# Reshaping a minibinder for a bacterial DNA cytosine methyltransferase

The binder covered a largely helical surface on a DNA cytosine methyltransferase from Aquabacterium sp. OR-4. Two phenylalanines and a histidine lay in this patch, with an arginine to one side and a neighbouring loop that supplied a proline and a leucine. The binder, a helical miniprotein of 69 residues, met this surface mainly with its second helix.

Target sequence, possibly a single domain of the enzyme: MPRRAPRCLDLFCGAGGAGMGLHRAGFEVVGVDIHPQPYYPFTFRQGDALDADLEGFDLVWASPPCQAYTEMQRMHKNSAAHKDLVAPMRAKLQAWGGLWIMENVAGSPLRESLMLCGSMFGLRIAKHRFFEASFELPLLMPPCDHRDLYDPWHGKGRTADKMRAAQGTPWMPSSGGASRKRGETGDTNNAIPPAYSEFLGSHALVVIAGPNVGAKAPT

Starting binder: MNRKIEQNLSLALKVLKKVEEGDYDEEQKRIKRILAINYIIHAFKLAEKTGEVEEAEEAFDEAKKRILR

Structure prediction before any mutation:
Amino acid sequence: MPRRAPRCLDLFCGAGGAGMGLHRAGFEVVGVDIHPQPYYPFTFRQGDALDADLEGFDLVWASPPCQAYTEMQRMHKNSAAHKDLVAPMRAKLQAWGGLWIMENVAGSPLRESLMLCGSMFGLRIAKHRFFEASFELPLLMPPCDHRDLYDPWHGKGRTADKMRAAQGTPWMPSSGGASRKRGETGDTNNAIPPAYSEFLGSHALVVIAGPNVGAKAPT
Amino acid sequence: MNRKIEQNLSLALKVLKKVEEGDYDEEQKRIKRILAINYIIHAFKLAEKTGEVEEAEEAFDEAKKRILR
């Protein structure tokens, strides 16, 4: 068997929240984003995720922008061009036919998604995110426990720093009030905790190492 | 025994073996243990549905011991 590290393509990679978790799980990570990402800590290629070449990767991770779904009213007013990147991304991933995970927020058009919460990993943040995959994901997560979370909406000074540290993204710029230019550069607010992608990436590595990754699992 | 029960138990033990043998930091080990626990719970739920809990008992006990190490 080859002894090279398995490779993951991190589409819509931002500043590398998902990428860091995938790296810690054991993947060689390559990030793609249409915007420059100077804080991305791994190999980075600027480009449109929908045009990316998926060949040669053992796993593809895709996190299309969530703003299209939480800001639907504004997007309908201005343009429908970026209204639903989930559907075209899914079509590309399905046509490729390999192992993939797609991440988004509540209310996005993901199918049969798993929800992860920071409290499931001992983090003092909730940050609910949803995951659709081409393969079976771990099914039984404990329920959320929000009794000991930092307050994300009233965090000031030290509280905001503690939340960024709890998320595990200290290399990223903060998403403070002057962050409009940073909306194009990934930041802590837009990232998932690396624990999520480490967990899911660790599972994906088990699937890659098990029987026949490219075919439907036998019954 | 149901193939999915065996599959999930095997996955859990593979992950736990990596934790025992690998050069991982404490957070990596923690995440892997959470994953292994999820495989074990999935296998247990399937065994309950198929009436095979007793048949799989030794494997469940082994997984528990490895988690508690």

Every structure and outcome described here was computed, and none came from a measurement. Each design was made from the current lead, meaning the best sequence up to that point, and compared with it.

## 1. Q28Y

The binder's Gln28, in helix 2, formed a hydrogen bond to the backbone of the target's Arg24. Replacing it with tyrosine was predicted to be very harmful, and the starting sequence remained the current lead.

The mutant could not be placed reliably on the target, so it offered no contacts to inspect. A rigid aromatic ring probably could not reproduce the hydrogen bond of the slimmer, more flexible glutamine.

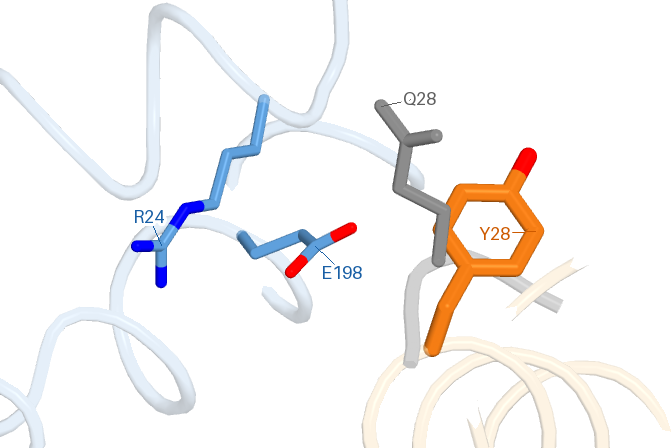
Q28Y beside the target's Arg24 and Glu198, with the old side chain in gray, the new one in orange and target residues in blue. Each close-up shows one of several predicted models, with close polar atoms joined by dashes; the text follows the consensus of the predictions, so the two can differ.

## 2. H42Q

Farther along helix 2, His42 only grazed the target's Glu136 and Leu140. Glutamine in its place left predicted affinity essentially unchanged and was not adopted.

Gln42 rested against Leu140. Exchanging one medium-sized polar residue for another at the edge of the site apparently mattered little.

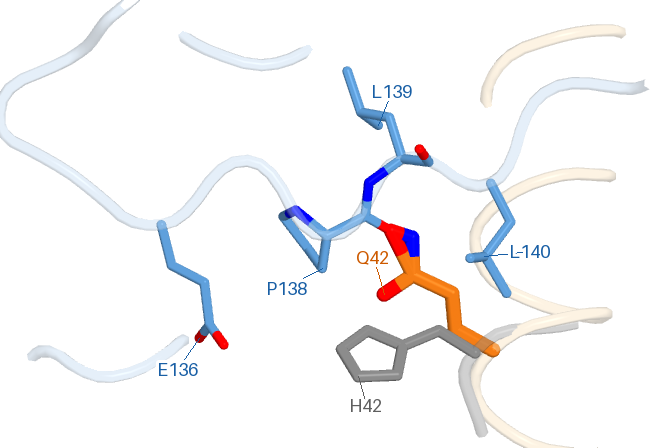
H42Q next to the target's Glu136, Pro138, Leu139 and Leu140.

## 3. L35K

Lysine replaced the binder's Leu35, which sat in helix 2 against the target's Phe199, Ser202 and His203. Predicted affinity decreased sharply, and leucine stayed.

No dependable binding arrangement emerged. Burying a charged amine costs it favorable interactions with water, and this partly aromatic surface likely offered little in return.

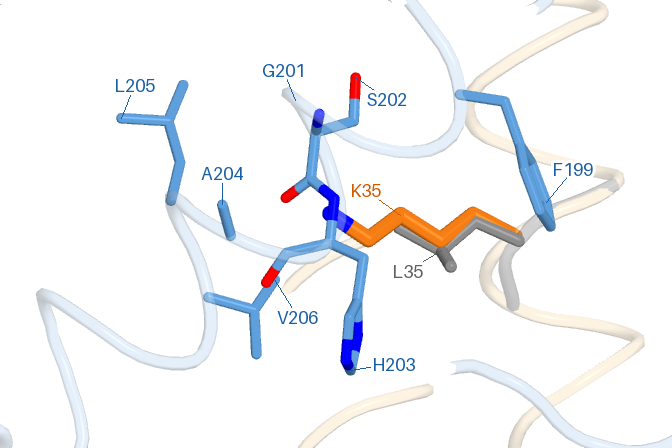
L35K laid onto the earlier design's pose, near the target's Phe199, Ser202, His203 and Val206.

## 4. L11Y

In helix 1, the binder's Leu11 touched the target's Val206. The design with tyrosine here was superior by the score and became the current lead.

Tyr11 kept the Val206 contact and also reached the target's Pro211. Aromatic rings often pack well on proline, which may explain the gain. Elsewhere, the binder's Lys4 formed a salt bridge with the target's Glu136, while its Ile31 lost contact with the target's Phe121, so the effect may not have been purely local.

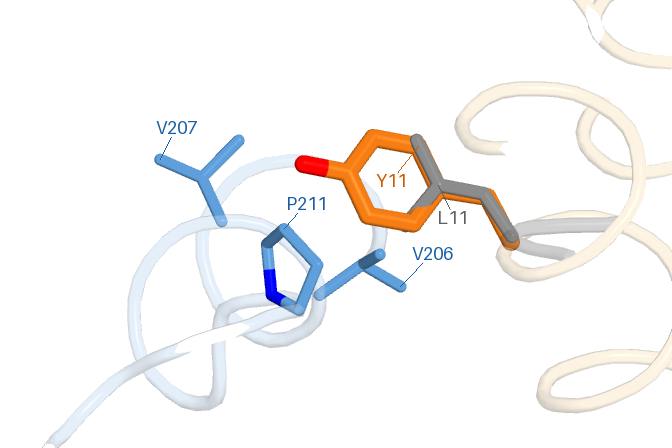
L11Y with the target's Val206, Val207 and Pro211.

## 5. L13F

Leu13, also in helix 1, had no consistent contact with the target. Its mutation to phenylalanine was predicted to be helpful and was carried forward alongside L11Y.

Phe13 lay against Pro218 near the end of the target chain, and the binder's Ser10 gained a hydrogen bond to the backbone of the target's Asn212. The larger ring may have given this tail a surface to settle on.

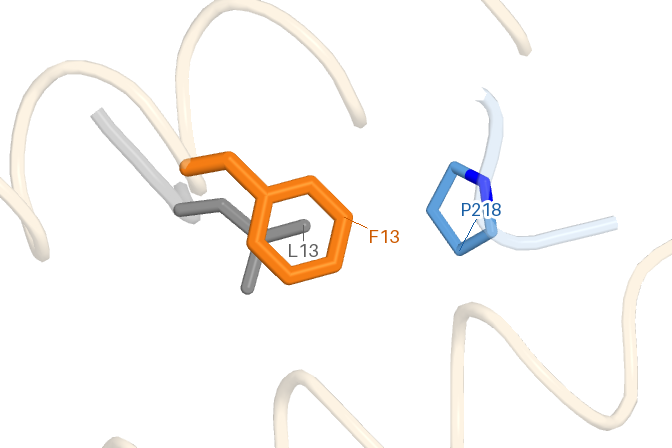
L13F and the target's Pro218.

## 6. I31L

In the current lead, Ile31 of helix 2 nestled among the target's Phe121, Ala195, Glu198 and Phe199. Changing it to its isomer, leucine, gave a design far inferior by the score, which was discarded.

Of those partners, Leu31 kept only the two phenylalanines. The binder's Asp25 and Gln28 lost their salt bridge and hydrogen bond to the target's Arg24, and the Lys4 salt bridge also broke. New contacts with the target's Met120, Pro142 and Gly210 did not compensate. Because isoleucine branches closer to the backbone than leucine, the result suggests that shape mattered here as well as hydrophobicity.

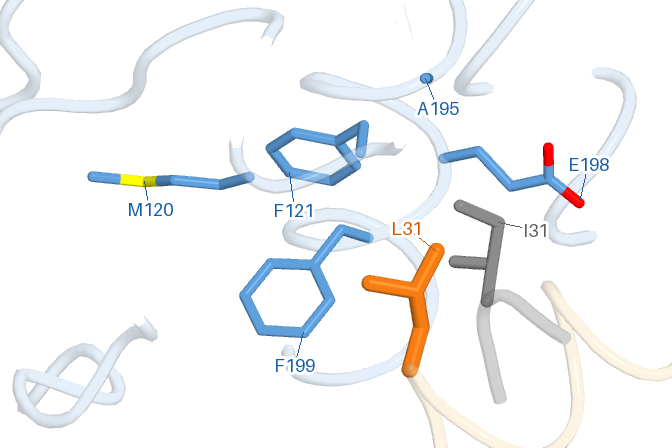
I31L among the target's Met120, Phe121, Ala195, Glu198 and Phe199.

## 7. L35K

Leu35, the binder's contact with Phe199, Ser202 and His203 of the target, was changed to lysine in the background of L11Y+L13F. The mutation was predicted to be severely harmful and was dropped.

Once more, no trustworthy complex was obtained. The improvements in helix 1 evidently could not offset a charge at this hydrophobic position.

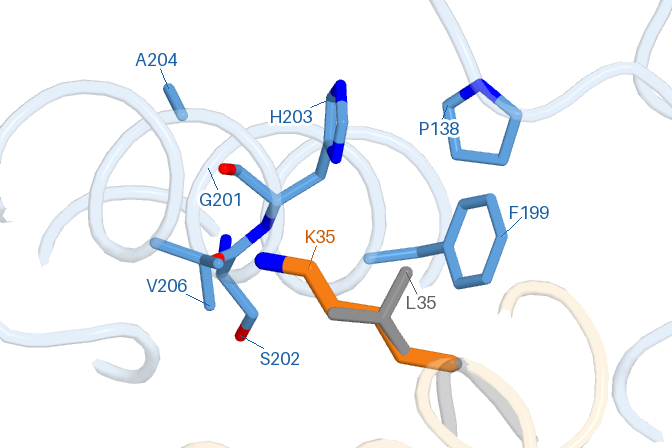
L35K superimposed on the earlier design's pose, with the target's Pro138, Phe199, Ser202 and His203.

## 8. K45F

The binder's Lys45, late in helix 2, leaned on the target's Leu140. With phenylalanine there, predicted affinity decreased greatly, so the current lead stood.

Phe45 still touched Leu140, and the binder's Lys14 gained a contact with the target's Asn212. These contacts do not explain the loss. One possibility is that a partly exposed position suited a flexible, charged side chain better than a nonpolar ring.

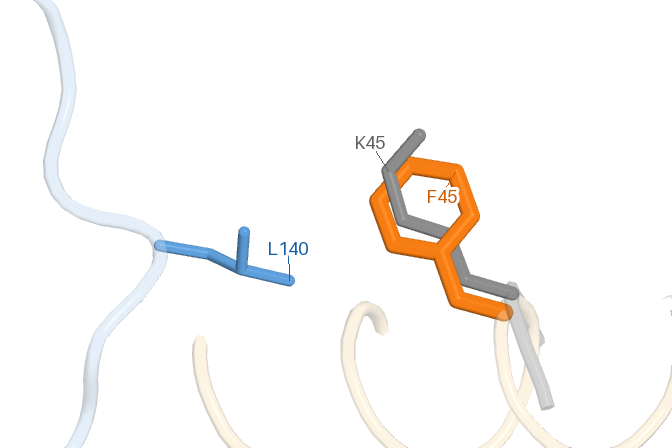
K45F beside the target's Leu140.

## 9. L35I

This design put isoleucine in place of Leu35, which lay against the target helix bearing Phe199, Ser202 and His203. It was markedly inferior by the score and was set aside.

The binder's position on the target became uncertain. Isoleucine is uncharged and about as hydrophobic as leucine, so charge alone could not account for the sensitivity of this position. The site probably depended on leucine's particular shape.

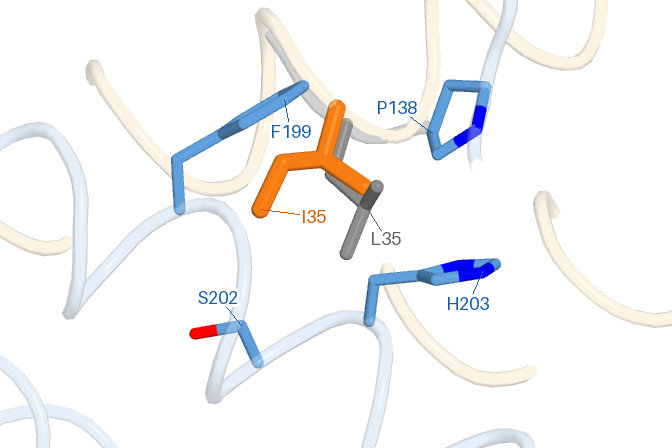
L35I with the target's Pro138, Phe199, Ser202 and His203.

## 10. I31Q

Glutamine was substituted for the binder's Ile31, the residue contacting the target's Phe121, Ala195, Glu198 and Phe199. A large decrease in predicted affinity followed, and isoleucine was retained.

Gln31 held on to Phe121 alone, and the binder shifted. Its Gln28 now hydrogen-bonded to the target's Glu198 instead of Arg24, and the salt bridges made by its Asp25 and Lys4 disappeared. Like leucine, the polar glutamine seemed unable to supply the fit that kept helix 2 aligned.

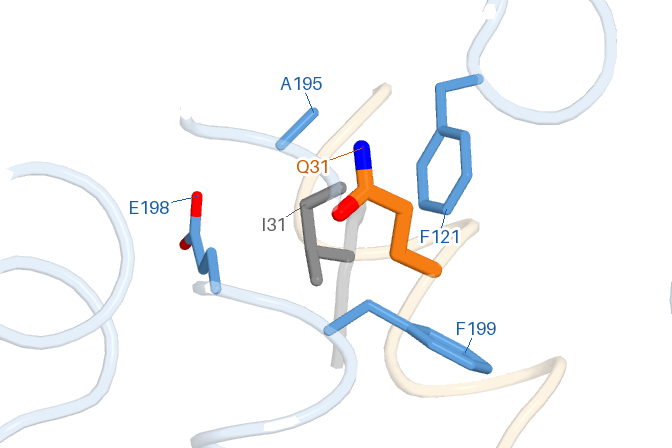
I31Q among the target's Phe121, Ala195, Glu198 and Phe199.

## 11. Q28M

The binder's Gln28 both rested on the target's Arg24 and hydrogen-bonded to its backbone. Methionine at this position was predicted to be harmful and was not kept.

Met28 preserved the packing but lacked an amide to make the hydrogen bond. Together with Q28Y, this pointed to a real contribution from that bond. The milder loss may reflect methionine's closer resemblance to glutamine in size and flexibility.

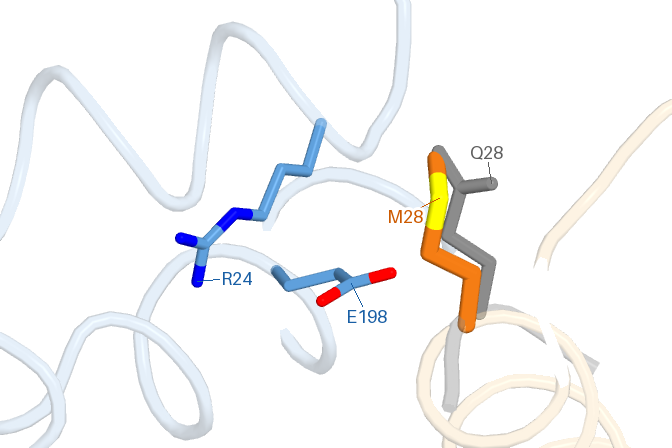
Q28M near the target's Arg24 and Glu198.

## 12. K14I

Lys14, in the binder's first helix, donated a hydrogen bond to the backbone of the target's Gly210. Predicted affinity increased when it became isoleucine, making L11Y+L13F+K14I the current lead.

Ile14 made no lasting contact with the target, and the bond from the binder's Ser10 to the target's Asn212 was lost as well. The contacts therefore leave the gain unexplained, although exposed hydrogen bonds to a loop are often worth little because water competes for them.

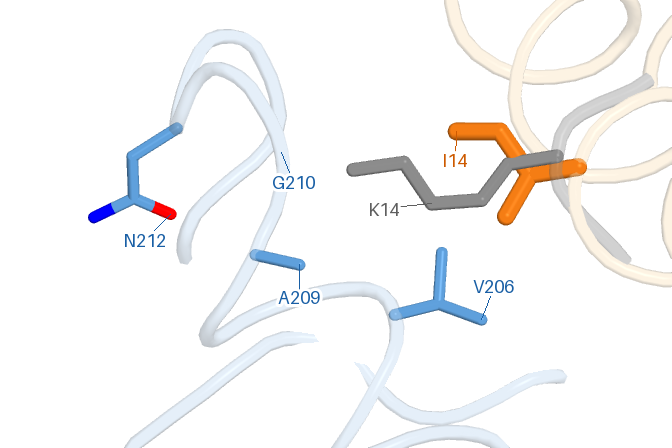
K14I with the target's Val206, Ala209, Gly210 and Asn212.

## 13. K45I

By this stage, the binder's Lys45 only brushed the target's Leu140. The design carrying isoleucine there was inferior by the score, and lysine remained.

Both Ile45 and the binder's Asn38 packed against Leu140, while its Ile31 lost touch with the target's Phe121. Both hydrophobic replacements at position 45 had thus fared worse despite contacting Leu140, which suggests that lysine's charge or flexibility was useful.

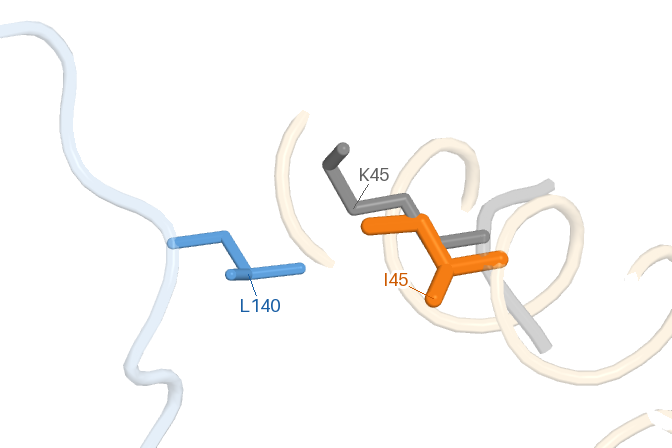
K45I beside the target's Leu140.

## 14. I14H

Histidine replaced the binder's Ile14, which had no regular partner on the target. The mutation was predicted to be harmless but brought no advantage, so isoleucine stayed.

His14 made only glancing contact with the target's Val206, and the binder's Leu35 lost a contact with the target's Pro138. Since two such different residues performed alike, the earlier gain may have come mostly from removing lysine.

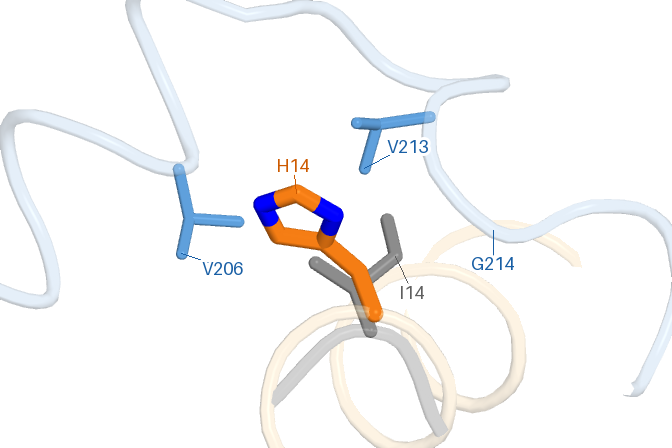
I14H near the target's Val206, Val213 and Gly214.

## 15. A59D

Ala59, in the binder's third helix, did not steadily touch the target. With aspartate there, the design was about level by the score, and the current lead was unchanged.

Asp59 likewise found no partner, although the binder's Asn38 gained packing against the target's Leu140. The position probably tolerated a charge because it lay outside the interface.

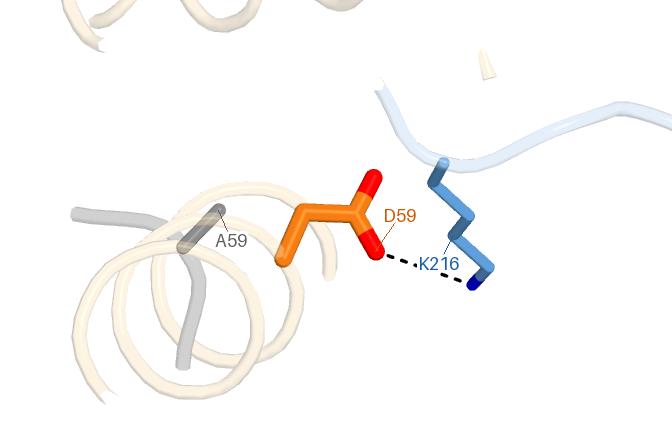
A59D, with the old binder laid onto the new pose and the target's Lys216 drawn.

## The resulting binder

The best design overall was L11Y+L13F+K14I. It was far superior to the start by the score, and its interface was predicted with confidence.

Final sequence: MNRKIEQNLSYAFIVLKKVEEGDYDEEQKRIKRILAINYIIHAFKLAEKTGEVEEAEEAFDEAKKRILR

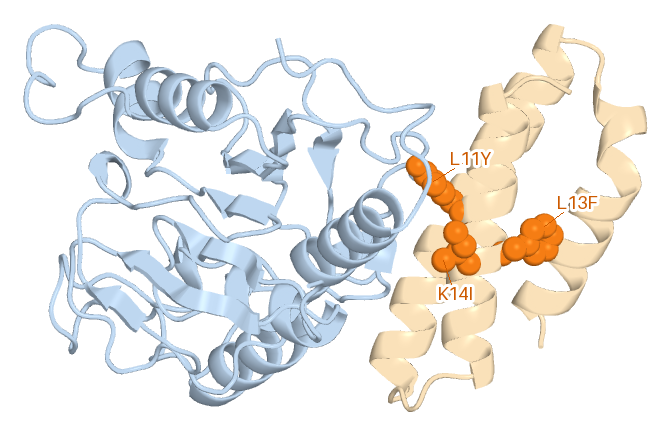
The whole final complex, with the target in pale blue, the binder in pale orange and the side chains of L11Y+L13F+K14I as orange spheres.

## What this target wants from a binder

The predictions favored a closely fitted hydrophobic center on binder helix 2: Ile31 against the target's Phe121, Ala195, Glu198 and Phe199, and Leu35 against its Pro138, Phe199, Ser202 and His203. Beside this center, they favored glutamine at binder position 28, bonded to the backbone of the target's Arg24.

Several other binder residues supported the modelled interface but were never varied. Asp25 paired with the target's Arg24, Arg30 bonded to the Phe121 backbone, Ile34 covered both phenylalanines, Tyr39 bonded to His203, and Asn38 and Ile41 met the loop carrying Pro138 and Leu140.

All the predicted gains came from helix 1, with tyrosine at position 11 against the target's Val206, phenylalanine at 13, and isoleucine or histidine rather than lysine at 14. The proline contacts first made by the two aromatic residues were not among the final design's steady contacts, so they are uncertain guides.

The predictions argued against altering the branching or adding polarity at binder positions 31 and 35, giving up the amide at 28, and replacing Lys45 with a hydrophobic residue.